The target is a DUF4351 domain-containing protein from an unclassified Thermosynechococcus.

Target sequence: MPLSLGLMQLTVLPEAEMPRVARLLAERAQGEEAPRSEAIIELITTIVLYKFTELSREEVLRMLGFTTEELKRTRFYREVYAEAREEGLHQGLQQGLQEGEVLVILRQLRRRFGSVPRDLEERIRQLSISQIEALAEALLDFRELEEVAAWLAHSC

Starting minibinder: MSEEVKELLKEAEKTLKKAEKLADELEARLDASDEEDAEYLETMYAVLDHLRKVIKEGKKQAGKKRFSRRGVDYLKAIVATLKLAIEENQ

In silico complex, binder last:
């Protein structure tokens, strides 16, 4: 199957199929010359990032099979400032929204149950925006703090 | 509307126009192709049709003045993908 067809198909694949197909395409792209292979890998990454709103660019590149060491070299050579600045702004906006929702949830838990154990607070702070929103809804039905820990263990 | 949002909308509209032009060009090349692999052609046309729907939805969102950096980057990836497909069908 031609590489262009695979890339086109990737744009319409369901989320469940994207990691496998994206990895296969990235592997094939590594057989190309360096400028072309890098461009194709950036296309794959951008397509996957659009579908997986909770993943960073680095996490997507790891999904594609790149090691941490390879990622550091790529960032160094690409004059990463402009791309890192754009990605940092996007992540900062998402992180700000996530932190705001976490603060509201923690305030509600403290008012209802008194204190929130540090380990539980840390687990809540690690949740994605979608997981935080799900917790906020589930929280309405909780009667005991232990239900938060149980929810985190099963819903993550 | 912020200046940042205005620039995103201009970028989105430019990219959508380019994507549509490239989709038209790819379709024309597939129409004129002597390609014998019917399954390849059927798949190319099907995916191209889906990309046209993405472009149409993008135009709708741009008309509502609702666009994000993620959306623009995705459209740019679509443009790049269409360019690659055109290149491979020469």
């Amino acid at each position: 199957m031609p590489l262009s067809l695979g890339l086109m198909q990737l744009t319409v694949l369901p989320e469940a199929e994207m990691p496998r197909v994206a990895r296969l395409l990235a592997e094939r792209a590594q057989g190309e010359e360096a400028p072309r292979s890098e461009a194709i890998i950036e296309l794959i990454t951008t397509i996957v990032l659009y579908k997986f709103t909770e993943l960073s660019r680095e996490e997507v590149l790891r999904m594609l099979g790149f090691t941490t060491e390879e990622l550091k070299r790529t960032r160094f050579y690409r004059e990463v400032y402009a791309e890192a600045r754009e990605e940092g702004l996007h992540q900062g906006l998402q992180q700000g929204l996530q932190e705001g929702e976490v603060l509201v949830i923690l305030r509600q838990l403290r008012r209802r149950f008194g204190s929130v154990p540090r380990d539980l607070e840390e687990r809540i702070r690690q949740l994605s925006i979608s997981q935080i929103e799900a917790l906020a809804e589930a929280l309405l039905d909780f009667r005991e703090l232990e239900e938060v820990a149980a929810w985190l263990a099963h819903s993550c | 509307m912020s200046e940042e949002v205005k620039e995103l909308l201009k970028e989105a509209e430019k990219t959508l126009k380019k994507a549509e032009k490239l989709a038209d060009e790819l379709e024309a090349r597939l129409d004129a192709s002597d390609e014998e692999d019917a399954e390849y052609l059927e798949t190319m046309y099907a995916v191209l049709d889906h990309l046209r729907k993405v472009i149409k939805e993008g135009k709708k969102q741009a008309g509502k003045k609702r666009f994000s950096r993620r959306g623009v980057d995705y459209l740019k990836a679509i443009v790049a993908t269409l360019k690659l497909a055109i290149e491979e069908n020469q």

All structures and binding outcomes here are computed predictions, not laboratory measurements.

The first mutant carries E4L and L84K, and its engagement with the target likely fades relative to the starting design. Binder position 4 makes no lasting contact with either side chain. Binder L84 only grazes target S4, L7 and R36, whereas the lysine rests against target L43 and brings a positive charge near R36. Repulsion is a plausible cause, though the two swaps are not separated.

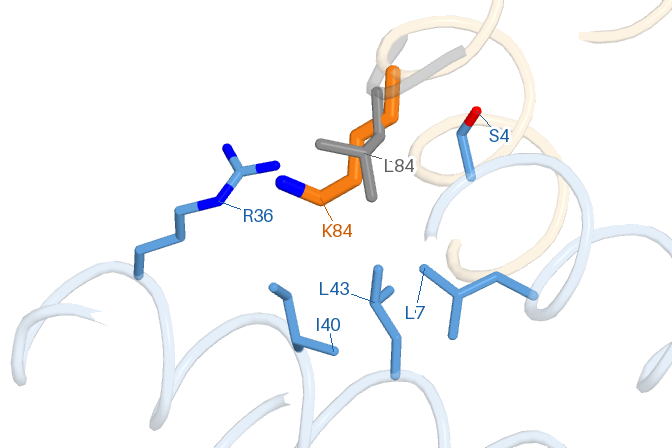
L84K near target S4, L7, R36 and L43, with the old side chain in gray, the new one in orange and target residues in blue. Throughout, dashed lines are the polar contacts of just the one model drawn; only those that persist from model to model count as bonds in the text.

Predicted binding after R70F and A85L is weaker. Binder R70 hydrogen-bonds to the backbone of target Y50 and lies against Y50 and T53, while binder A85 lightly brushes target S4 and M8. A phenylalanine side chain cannot make that bond, but the mutant has no reliable placement on the target, so the cause stays uncertain.

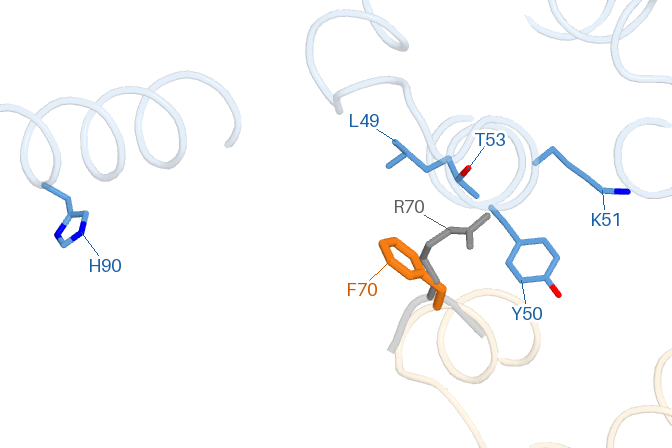
R70F beside target L49, Y50, K51 and T53.

Here H50Y is examined, and modelled binding is diminished by it. Both histidine and tyrosine at binder position 50 sit against target V12, so the contacts alone do not explain the loss. The larger ring may be harder to accommodate.

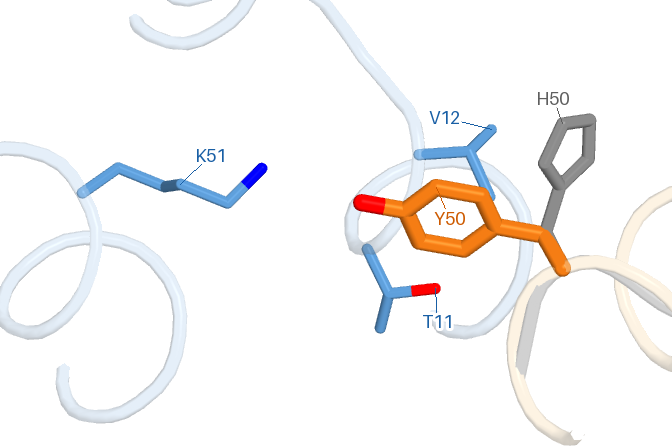
H50Y near target T11, V12 and K51, with the old binder superimposed on the new pose.

The G71I mutant's engagement likely remains steady. Glycine and isoleucine at this site on the binder's third helix both just skim target Y50. The added hydrophobic bulk seems to find little to cover, and the swap is not kept.

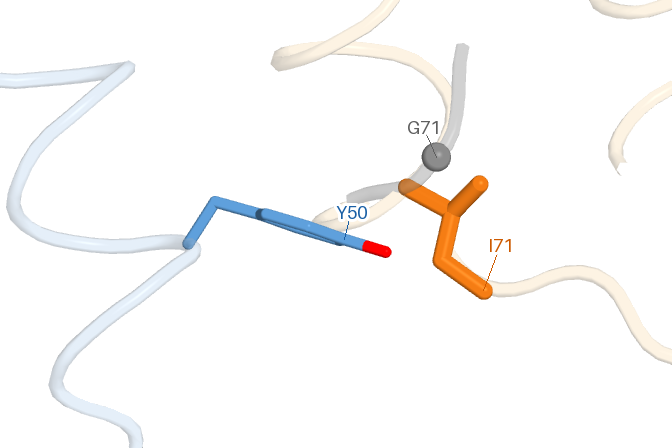
G71I next to target Y50.

Binding after R70M and L84H is expected to be weaker. Methionine keeps much of the length of binder R70 but lacks the group that bonds to the backbone of target Y50. Histidine puts a polar ring where binder L84 grazed target S4, L7 and R36. The modelled complex is too uncertain to show new contacts, and either swap could be responsible.

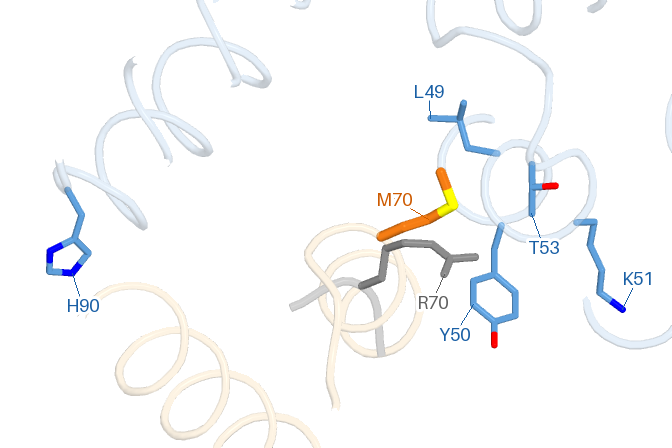
R70M with target L49, Y50, K51 and T53.

Next come E4M and Y74V, which together diminish predicted binding. Binder E4 has no stable partner on the target, but binder Y74 hydrogen-bonds to the backbone of target T11 and leans on I47 and Y50. A short valine may be unable to span that surface. This is tentative, since two residues change and the mutant's position on the target is unresolved.

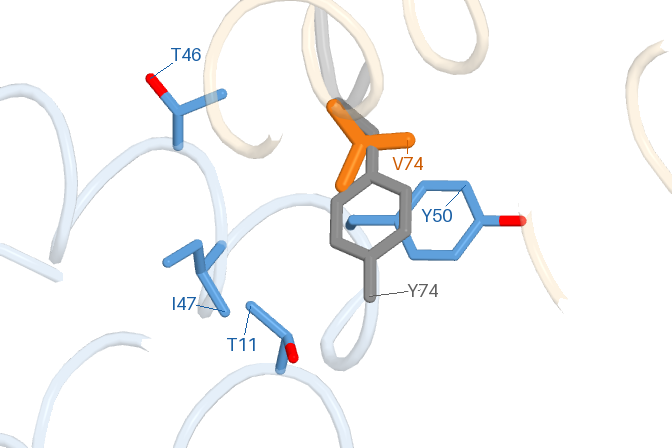
Y74V among target T11, T46, I47 and Y50, with the mutant superimposed on the earlier design's pose.

With L26W and E88L, engagement likely fades sharply. L26, on the binder's first helix, contacts target M8. E88, on its third, hydrogen-bonds to target S4 and forms a salt bridge with target R36. Leucine can supply neither polar interaction, and tryptophan may crowd M8, but no dependable bound structure emerges to support either explanation.

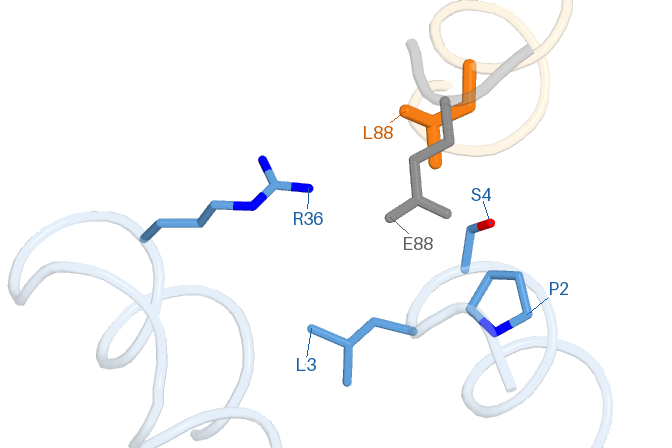
E88L near target P2, L3, S4 and R36.

Computed binding after E87S is about the same. Binder E87 has only a glancing contact with target R36, and serine has no persistent contact at all. This glutamate appears to contribute little, and the swap is set aside.

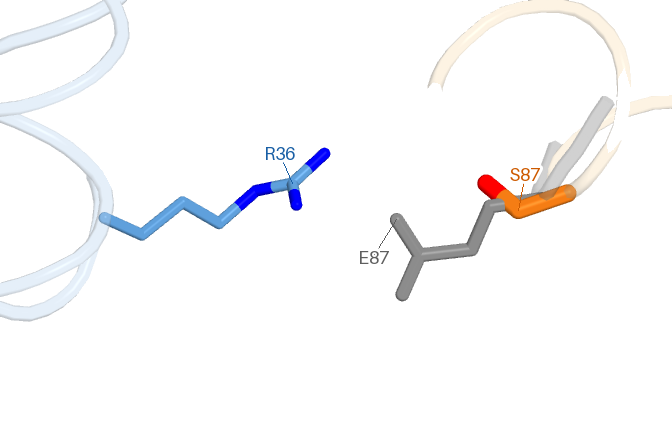
E87S beside target R36.

Now Y74M is examined, and predicted binding is essentially unaffected. Methionine gives up the hydrogen bond to the backbone of target T11 but lies against T11, I47 and Y50. Elsewhere, binder T43 loses contact with target Q9, and binder L51 with target T11. A long hydrophobic side chain seems able to stand in for the tyrosine, suggesting that coverage matters more here than the bond. The starting sequence remains the best design so far.

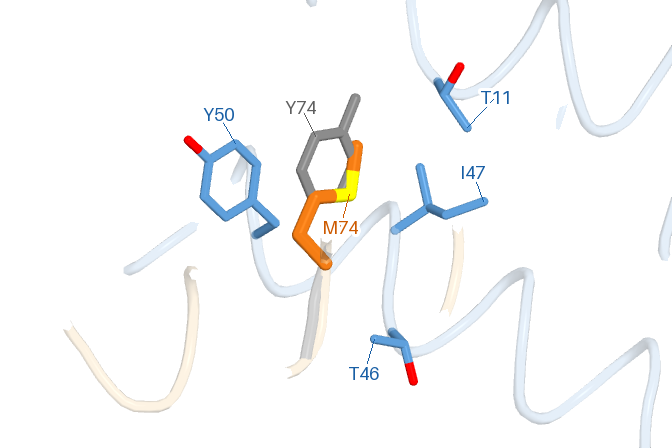
Y74M among target T11, T46, I47 and Y50, with the old binder overlaid on the new pose.

The H50A mutant's engagement likely intensifies. Alanine, on the binder's second helix, touches target V12 just as histidine did. Around it, binder L51 trades target T11 for V12, binder Y74 gains packing against target T11, and binder A77 reaches target I47. A small side chain may let the neighboring residues settle more closely, which would also fit the loss with tyrosine. H50A is carried forward in the best design so far.

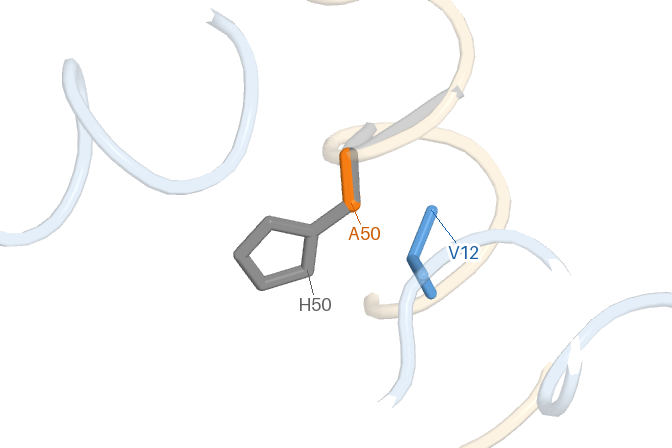
H50A next to target V12, with the old binder overlaid on the new pose.

Binding after A50L and R70F is predicted to be far weaker than for the H50A design. Leucine keeps the contact with target V12. Binder R70, which in this background bonds to the backbone of target L49 and rests on T53, gives way to a ring that merely brushes target Y50. The binder also shifts on the target. Both the added bulk and the lost bond could contribute.

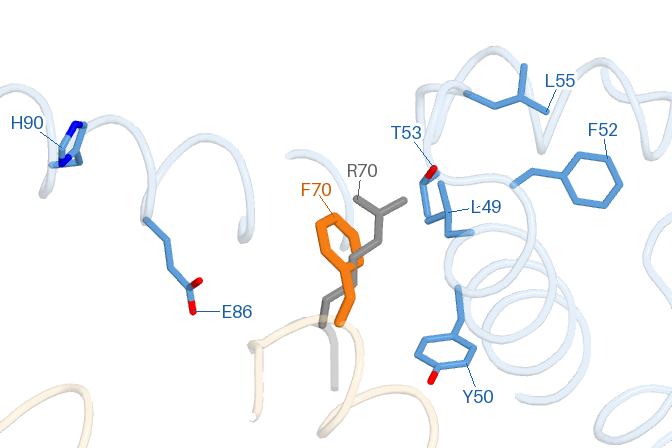
R70F in the double mutant, near target L49, Y50, F52, T53 and L55.

Here R70F is examined alone, and modelled binding is diminished. Again the bond to target L49 and the packing against T53 are replaced by a faint contact with target Y50. This target loop and the adjoining helix end seem to need a hydrogen-bond donor for their backbone oxygens. The loss is smaller than in the double mutant, which suggests that leucine at binder position 50 adds a cost there.

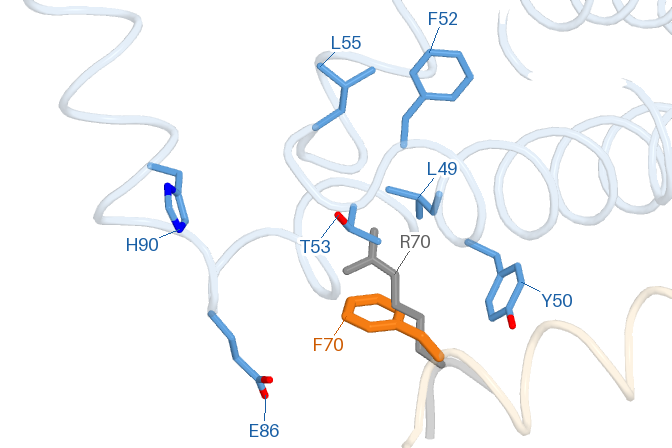
R70F as a single swap, near target L49, Y50, F52, T53 and L55.

The N89Y mutant's engagement likely intensifies. N89, at the end of the binder's third helix, has no regular partner, while tyrosine lightly meets target P2, S4 and L5. The binder repositions, so that its V47 gains target L5, its A50 gains M8 and its K53 gains V12. In exchange, binder L26 leaves target M8, and binder Y40 leaves target P2 and L5. The benefit may owe more to this rearrangement than to the ring's own light contacts. N89Y joins H50A in the best design so far.

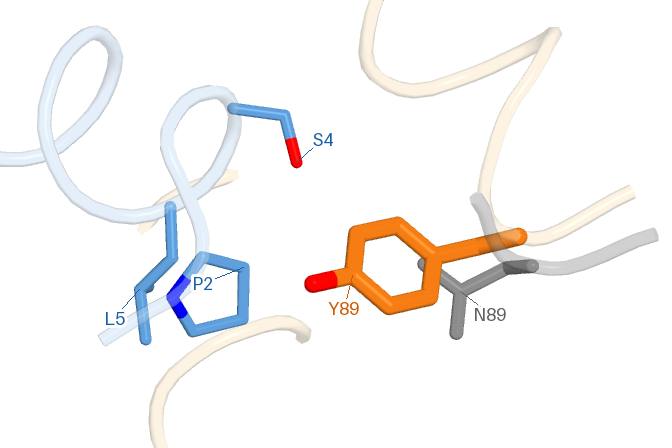
N89Y beside target P2, S4 and L5.

Expected binding after Y74A is weaker. Binder Y74 now spans target T11, I47, Y50 and K51, of which alanine retains only Y50. The hydrogen bonds from binder Q61 and K64 to target Y50 also disappear. Taken with the tolerated methionine and the weaker valine-containing mutant, this suggests that position 74 needs reach.

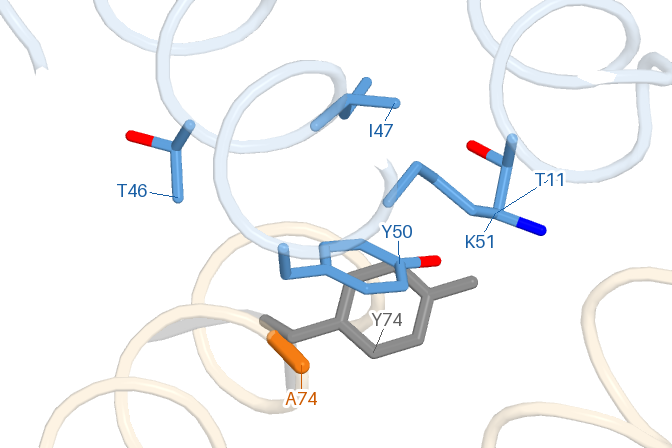
Y74A among target T11, T46, I47, Y50 and K51.

Consider R70I with Y89T, a pair that greatly diminishes predicted binding. Isoleucine lies against target Y50 but loses the arginine's bonds to the backbone of target L49 and Y50, along with its T53 contact. Threonine gives up the tyrosine's light touch on target P2, S4 and L5. The binder moves, regaining the earlier contacts of its L26 and Y40, while its V47 loses target L5 and its A50 and L51 lose target M8. Both ends of the third helix are probably loosened, though the share of each swap is unknown.

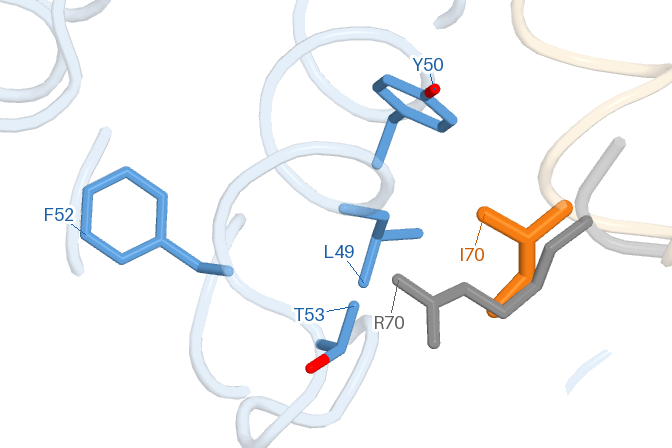
R70I near target L49, Y50, F52 and T53.

With V79I and T81I, engagement likely intensifies. Binder position 79 makes no consistent target contact before or after. At binder position 81, threonine and isoleucine both sit against target L7 and M8, and elsewhere binder T43 gains target P2. Replacing a hydroxyl-bearing side chain with a larger hydrocarbon plausibly suits those two nonpolar partners, but I79 could also help by altering the binder's own packing. The credit goes to the pair, and both swaps are kept.

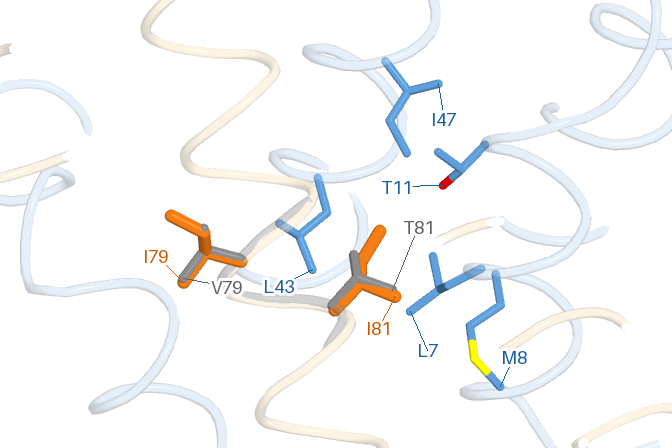
T81I and V79I with target L7, M8, T11, L43 and I47, the old binder superimposed on the new pose.

The best design overall combines H50A, V79I, T81I and N89Y. It is predicted to bind far better than the starting design, and its interface is modelled with confidence.

Final sequence: MSEEVKELLKEAEKTLKKAEKLADELEARLDASDEEDAEYLETMYAVLDALRKVIKEGKKQAGKKRFSRRGVDYLKAIIAILKLAIEEYQ

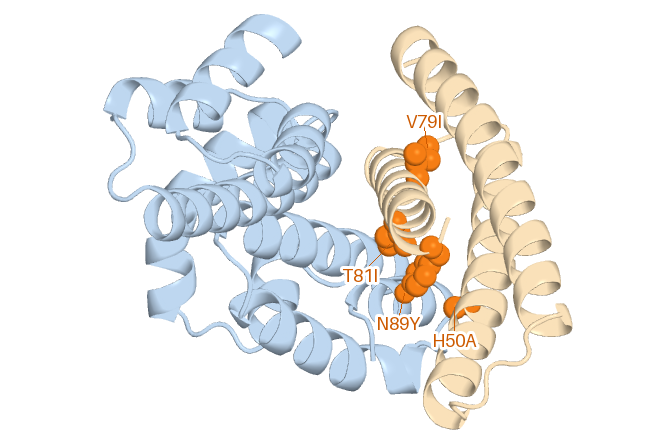
The whole final complex, with the target in pale blue, the binder in pale orange and the side chains that differ from the start as orange spheres.

Against this target, the predictions favor a hydrophobic center, supplied by the binder's second and third helices, with hydrogen bonds at both ends. Target M8 is the hub, met by binder A50, L51, V54, I81 and A85. Around it, binder A46 and V47 cover target L5, binder K53 lies on target V12, and binder A77 and A80 meet target T46 and L43. Binder position 50 does best with a small side chain, and position 74 with a long one such as tyrosine or methionine. Isoleucine is favored at 81, at least alongside I79.

At one end, the predictions favor arginine at binder position 70, which in the final model bonds to the backbone of target L49, T53 and L55, while binder Q61 and K64 bond to target Y50. At the other, they favor tyrosine at binder position 89, which joins E88 in hydrogen-bonding to target S4. They argue against bulk at binder position 50, a short side chain at 74 and a hydrophobic replacement for R70. More tentatively, because the evidence comes only from paired swaps, they also argue against placing a positive charge near target R36 or giving up the polar side chain of binder E88.